How can a small helical protein grip a patch of strands and loops where greasy side chains lie among serines, threonine and positively charged arginines? Covering nonpolar surface usually helps binding, but polar groups that lose their water need new partners. Here the patch belongs to a DUF11 domain-containing protein from Ectobacillus, and the binder is an 85-residue minibinder.

Target sequence: MLEVVIFVRGEEVGAAWENTITVRSGQRVHVKIEVCNNGRDKVNHFSLSHMLRDNMILMPVTLDAQEGEATVLFRLIRWIIPSLQPGQCAILYFGVVVGDNKSPILTASYTYRALKQLKGPYLAKKAVFQTDGM

Starting binder sequence: NNEEEYLEMRTEEMVEVLSELAPSKSPEEIRSFLRRLFELMREHPGDEELNEEYFRLLKRNFPEISDSKIRQVLKVLLSFARDIQ

Co-folded model of the target and the binder:
Amino acid sequence: MLEVVIFVRGEEVGAAWENTITVRSGQRVHVKIEVCNNGRDKVNHFSLSHMLRDNMILMPVTLDAQEGEATVLFRLIRWIIPSLQPGQCAILYFGVVVGDNKSPILTASYTYRALKQLKGPYLAKKAVFQTDGM
Amino acid sequence: NNEEEYLEMRTEEMVEVLSELAPSKSPEEIRSFLRRLFELMREHPGDEELNEEYFRLLKRNFPEISDSKIRQVLKVLLSFARDIQ
């Protein structure tokens, strides 16, 4: 079974990766999407798709995949990993500038193959952007 | 079913992309085109000889989009079709 989780953090020194962040308009937020193969079988053709909300702008040249290939077309981010061994994790990093909006949610959908069977579509565990506590 | 649900999600994403790249087309025109294109791709799984025909079909329907960008769009559409095969 794959576990796919979206983490976010701010730019302050020592900021932790979390699933929720409080943001102001114009704030730069770092995102990571972590996939882990917690099963006993090799995973093939992991394919992830994420459409950034129109209040989020991908920061240029921040898309960085540890494994496989990540691409962007307009606001559509795609991440494809040919294989993940049992116990292997991989991370996709990117940065966004968050616009003036209310509680946007980051999620992504993915599919993969295990034992030659198509699995999915599934949703990654989301991250949430909150306004300043009020 | 899962495959149809998956492709409908991807179709709506690509309606957004193509609406930005070809603002003269209505979202409904784009959606109808994409549904038919995915049907063709599913009828001919893995047939890479058809990729040039898909390119020409995209260029015909979106003449304002550059060849380079049409290639990027096609690559994404083919990857979506592959995801469910």

All structures and binding outcomes here are computed, and none has been tested by experiment. Every edit changes the binder, and each trial is built on and compared with the best design so far, initially the starting sequence.

## Trial 1

Is Glu20Trp+Asp83Leu a favourable change for binding?

Result: No, it is predicted to be strongly unfavourable. Before the edits, Glu20 in helix 1 rests against target Phe74, while Asp83 in helix 4 hydrogen-bonds to target His45 and Ser47 and forms a salt bridge with target Arg78. Leucine cannot make those polar interactions, a plausible cost. However, the variant has no reliable modelled placement, and the two edits cannot be judged separately.

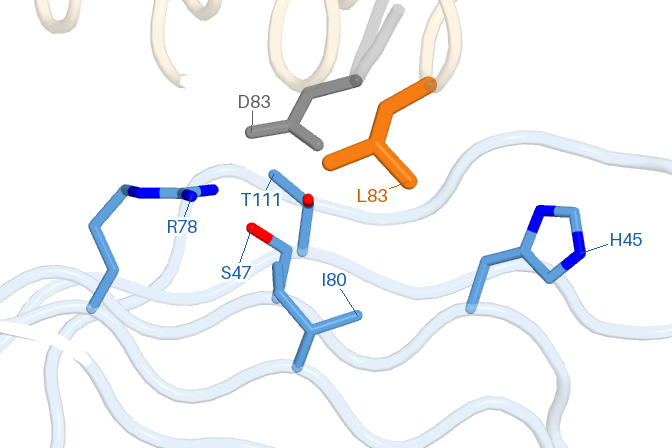
Asp83Leu near target His45, Ser47 and Arg78, with the old side chain gray, the new one orange and target residues blue. The close-ups each come from a single predicted structure, whose polar contacts are dashed; the discussion ignores those that don't recur across predictions.

## Trial 2

Does Glu13Lys+Gln72Ser reduce affinity for the target?

Result: Yes, predicted affinity falls sharply. Glu13 in helix 1 hydrogen-bonds to target Ser49 and lies against target Met51 and Leu76, whereas Gln72 in helix 4 only grazes target Leu73. A lysine may be unwelcome on this arginine-bearing surface, but the variant cannot be placed well enough to tell.

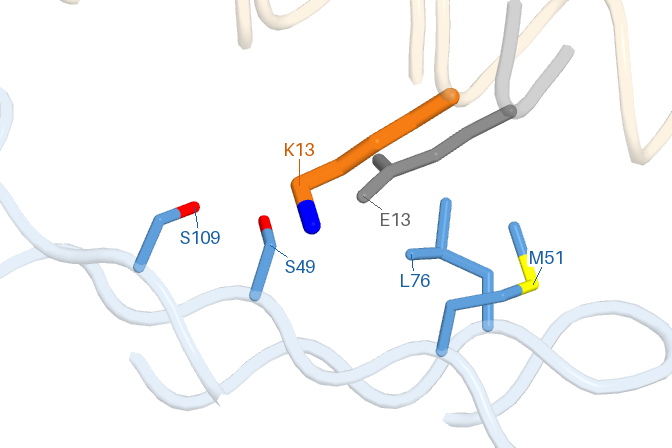
Glu13Lys with target Ser49, Met51 and Leu76.

## Trial 3

Does the Tyr6Glu+Lys69Pro variant bind better or worse?

Result: Much worse, by prediction. Tyr6 in helix 1 covers target Thr111 and Pro121; glutamate hydrogen-bonds to the threonine but leaves the proline. In helix 4, Pro69 loses the lysine's faint contact with target Leu73. Losing the aromatic ring could hurt, as could putting proline in a helix.

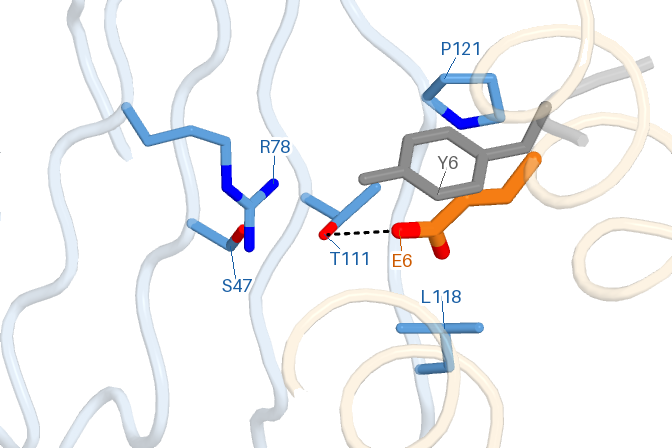
Tyr6Glu with target Thr111, Leu118 and Pro121.

## Trial 4

Is Glu13Leu favourable for binding?

Result: No, it is computed to be unfavourable. Leucine keeps the contact with target Met51 but gives up target Leu76 and the hydrogen bond to target Ser49. Binder Val17 and Val73 gain nonpolar contacts, apparently too little to offset taking a partner away from the serine hydroxyl.

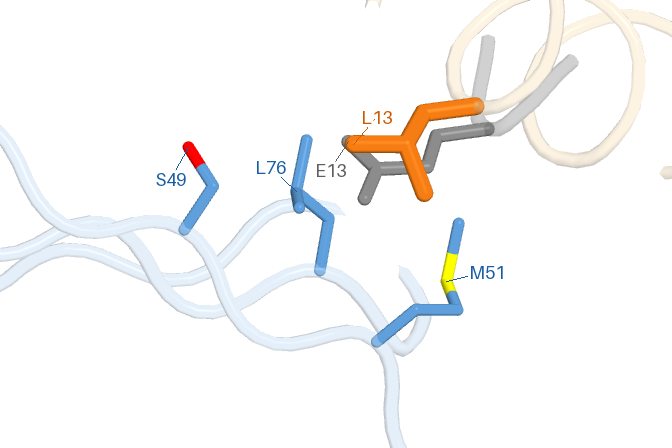
Glu13Leu beside target Ser49, Met51 and Leu76.

## Trial 5

Does Arg82His lower the binder's affinity?

Result: No, predicted affinity stays about the same, and the edit is not kept. Either side chain at this helix 4 position only brushes target His45 and Arg113, so little seems to be at stake. Binder Glu16 switches its salt bridge from target Arg75 to Arg53.

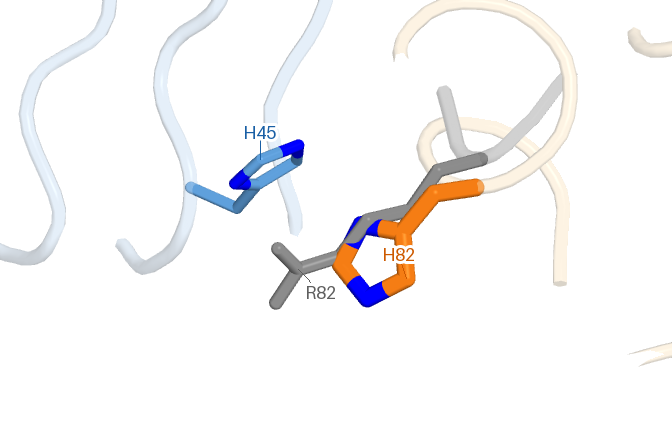
Arg82His beside target His45.

## Trial 6

Is binding better or worse with Phe80Glu?

Result: Worse; predicted binding drops. Both side chains lie against target Arg78 from helix 4, yet glutamate forms no salt bridge with it. Binder Glu13 also loses its bond to target Ser49, and binder Val17 leaves target Phe74. The new carboxylate may shed water without enough in return.

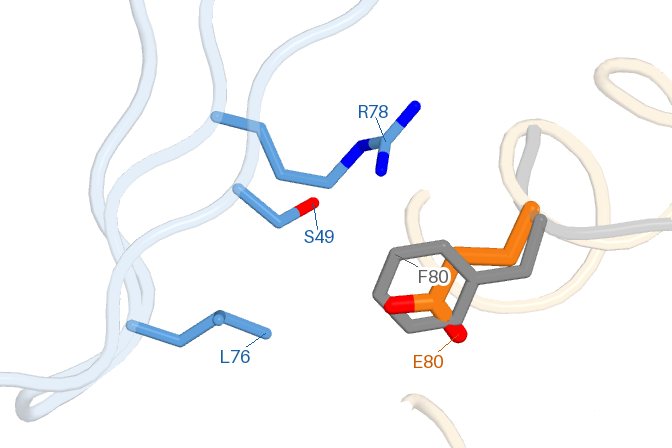
Phe80Glu with target Ser49, Leu76 and Arg78.

## Trial 7

Does Tyr6Asp+Glu13Asp favour binding?

Result: No, the prediction is strongly unfavourable. The edits remove the ring that meets target Thr111 and Pro121 and shorten the side chain that reaches target Ser49, Met51 and Leu76. Aspartate also tends to weaken helices. These remain possible causes, since no dependable arrangement of the complex emerges.

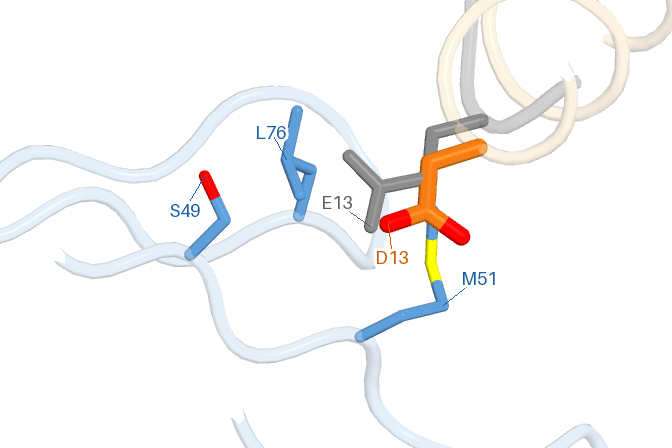
Glu13Asp with target Ser49, Met51 and Leu76.

## Trial 8

Does Met14Ser reduce affinity?

Result: Yes, it reduces the expected affinity. Met14 in helix 1 lightly touches target Leu73 and Leu76. Serine makes no lasting contact, and binder Glu13 loses its hydrogen bond to target Ser49. Methionine's nonpolar bulk may help support the neighbouring interface.

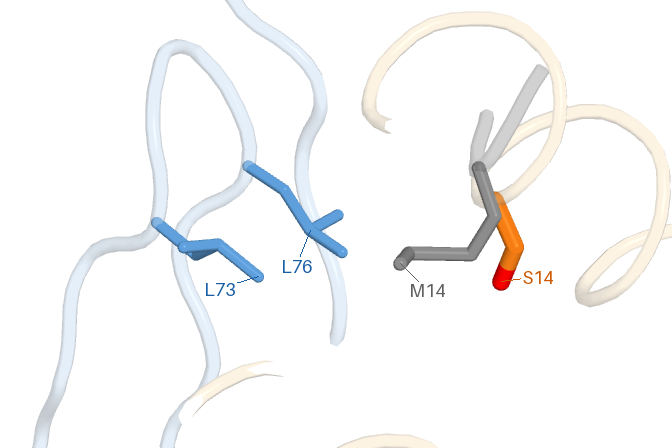
Met14Ser near target Leu73 and Leu76.

## Trial 9

Does the Phe80Ile variant bind better or worse than the best design so far?

Result: Better; predicted binding improves, and the edit is carried forward. Isoleucine only skims target Arg78, where phenylalanine presses against it. The contacts do not explain the gain: binder Glu13 loses its bond to target Ser49, and binder Arg10 now sits near the similarly charged target Arg78. Perhaps a smaller side chain fits more easily here, provided it is nonpolar.

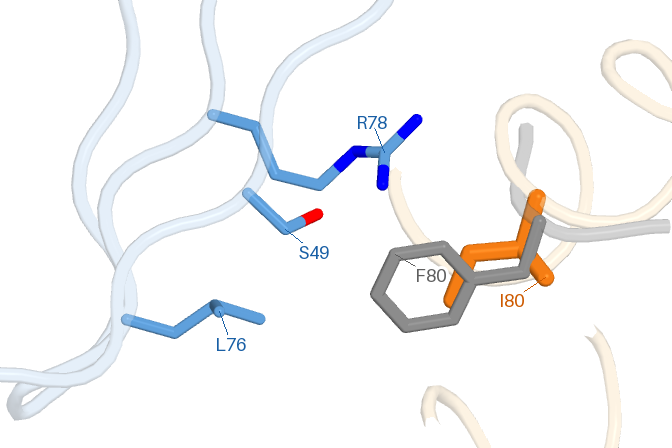
Phe80Ile with target Ser49, Leu76 and Arg78.

## Trial 10

Is Val76Thr a favourable edit?

Result: Yes, it is predicted to be favourable and joins Phe80Ile. Val76 in helix 4 sits against target Leu73, while threonine makes light contact with target Leu73, Leu76 and Arg78. Threonine has valine's branched shape with a hydroxyl replacing a methyl, which may suit this border between leucines and arginine, although no new hydrogen bond to the target appears.

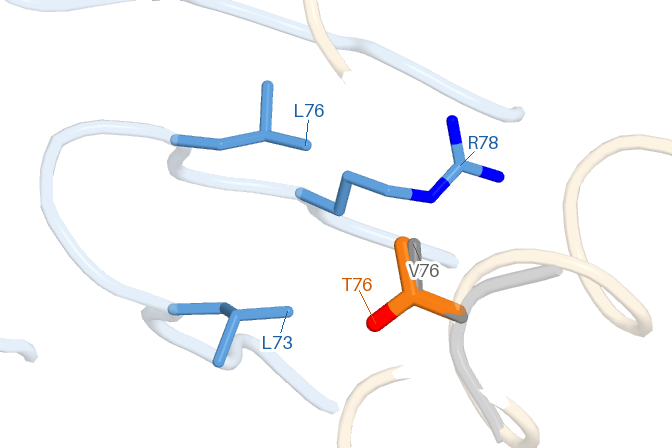
Val76Thr among target Leu73, Leu76 and Arg78.

## Trial 11

Does Ser32Ala+Arg82Lys weaken binding?

Result: No, modelled binding is essentially unchanged, and neither edit is kept. Binder position 32, in helix 2, has no persistent target contact with either side chain. Lys82 preserves the positive charge and leans on target His45, as Arg82 does in the best design so far.

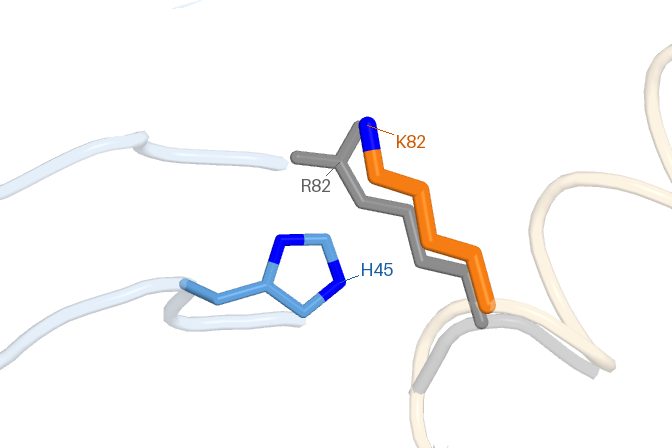
Arg82Lys beside target His45.

## Trial 12

Does the Arg10Gln+Glu13Leu variant bind the target more or less tightly than the best design so far?

Result: More tightly, by prediction, and both edits are carried forward. Arg10 in helix 1 touches target Ser49 and hydrogen-bonds to target Ser109, but lies close to the positive target Arg78. Neutral Gln10 instead hydrogen-bonds to target Ser49 and Arg78. Leu13 keeps the contact with target Met51 and loses that with target Leu76.

Why does Glu13Leu fare differently than in trial 4? There it costs a bond to target Ser49; here Glu13 has already lost that bond, and glutamine supplies one, which may account for the difference. Relief of charge repulsion may also help, though neither edit is isolated in this background.

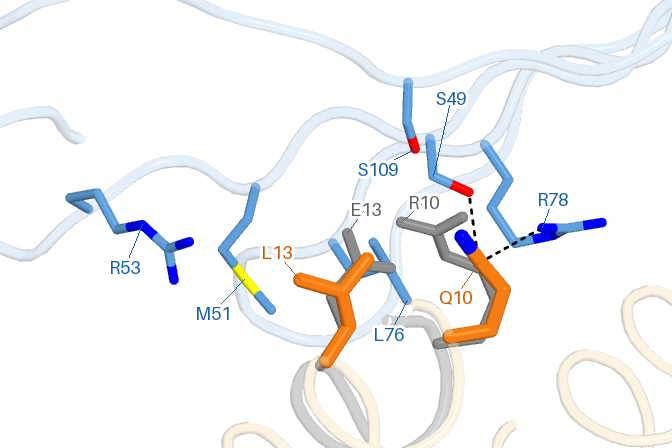
Arg10Gln+Glu13Leu with target Ser49, Met51, Arg78 and Ser109.

## Trial 13

Is Glu16Ser+Ile80Leu favourable for binding?

Result: No, the pair is predicted to be unfavourable. Glu16 in helix 1 lies along target Met51 and forms a salt bridge with target Arg53; serine merely grazes target Met51 and Arg75. Binder Leu80 sits more firmly against target Arg78, which loses its hydrogen bond with binder Gln10. Either edit could account for the decline.

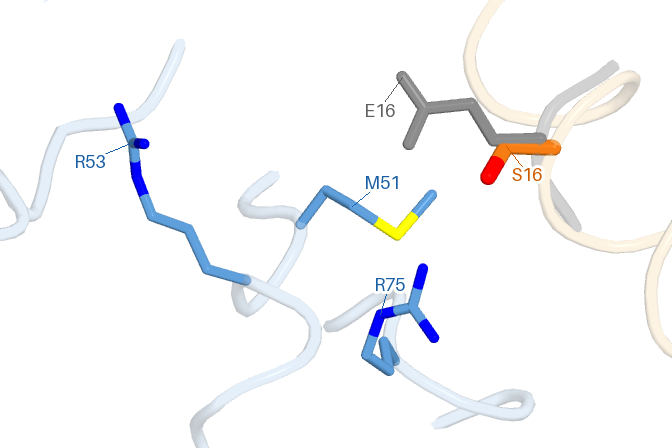
Glu16Ser with target Met51, Arg53 and Arg75.

## Trial 14

Does Ser79Asp reduce affinity for the target?

Result: No, computed affinity stays about level, and the edit is not kept. Ser79 in helix 4 hydrogen-bonds to target Arg78, whereas aspartate rests against the target's Ile80. No salt bridge forms, so placing an acid near an arginine does not guarantee that they pair.

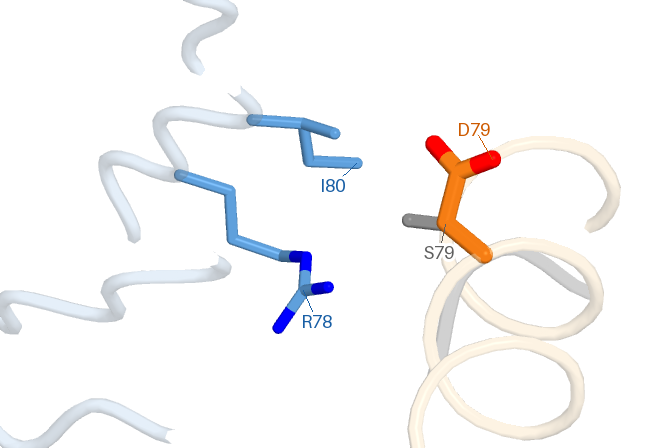
Ser79Asp with target Arg78 and Ile80.

## Trial 15

Does the Glu3Ala variant bind better or worse?

Result: Neither; predicted binding is about the same, so Glu3 stays. Alanine loosens the contact between the start of helix 1 and target Leu118, suggesting that this contact contributes little.

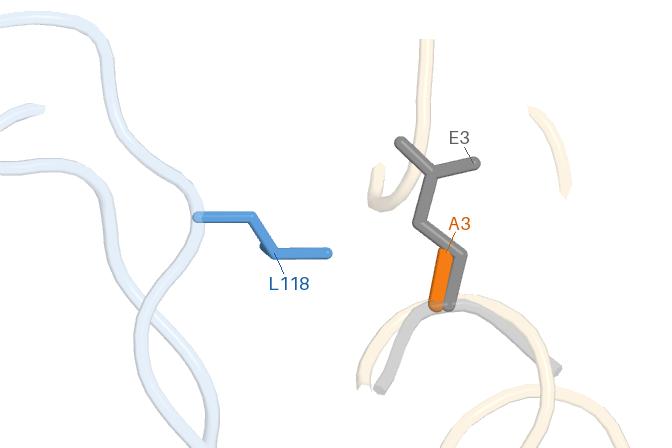
Glu3Ala beside target Leu118.

## Trial 16

Is Glu16Ile a favourable change?

Result: It is predicted to be neutral and is not kept. Isoleucine retains the contact with target Met51 but loses the salt bridge with target Arg53. Binder Val17 gains contact with target Phe74, while binder Thr76 eases off target Leu73. Nonpolar contact may compensate for the lost charge pairing.

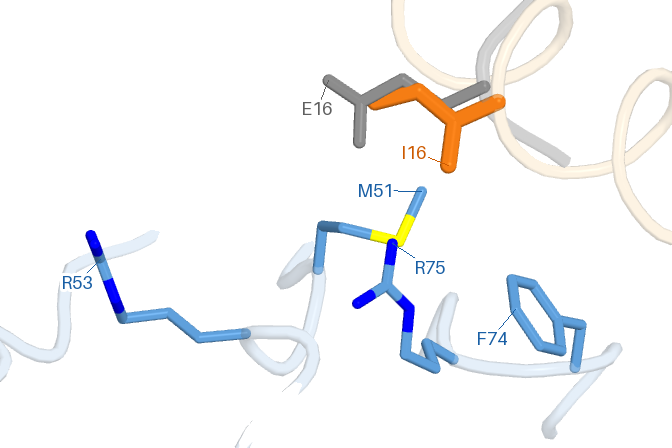
Glu16Ile with target Met51, Arg53, Phe74 and Arg75.

## What this target wants

The best design overall comes from trial 12 and carries Arg10Gln+Glu13Leu+Val76Thr+Phe80Ile. It is predicted to bind far better than the start, with a confidently modelled interface.

Final binder sequence: NNEEEYLEMQTELMVEVLSELAPSKSPEEIRSFLRRLFELMREHPGDEELNEEYFRLLKRNFPEISDSKIRQVLKTLLSIARDIQ

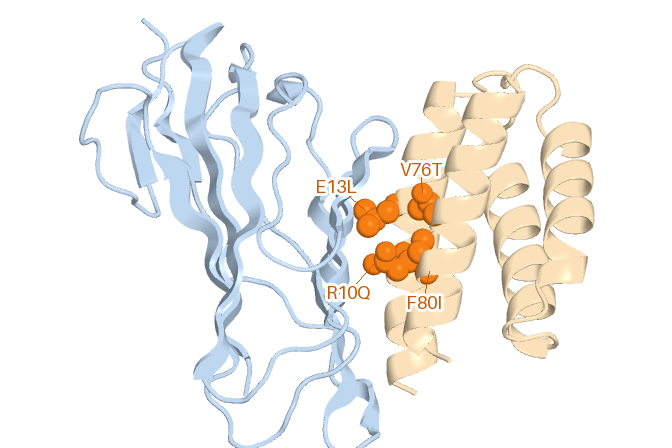
The whole final complex, with the target pale blue, the binder pale orange and side chains that differ from the start as orange spheres.

The predictions favour a binder that presents helices 1 and 4, matching polar groups to polar partners and covering the nonpolar patches around them. On helix 1, that means aromatic Tyr6 against target Thr111 and Pro121, and neutral Gln10 bonding to target Ser49 and Arg78. Binder Leu13 suits target Met51 when accompanied by that glutamine, while binder Met14 and Val17 provide nonpolar bulk near target Leu73 and Leu76.

On helix 4, the predictions favour threonine at position 76 and isoleucine at 80. Binder Asp83 offers a carboxylate to target His45, Ser47 and Arg78. It and Tyr6 look worth preserving, although both are changed only in paired edits. Binder positions 3, 79 and 82 tolerate the replacements tried, and position 16 accepts glutamate or isoleucine, both large enough to rest on target Met51.

The predictions argue against glutamate at binder position 80, serine at 14, and leucine at 13 without another partner for target Ser49. Less certainly, because the evidence comes from pairs, they also discourage acids at binder position 6, lysine or aspartate at 13, leucine at 83, and proline within helix 4.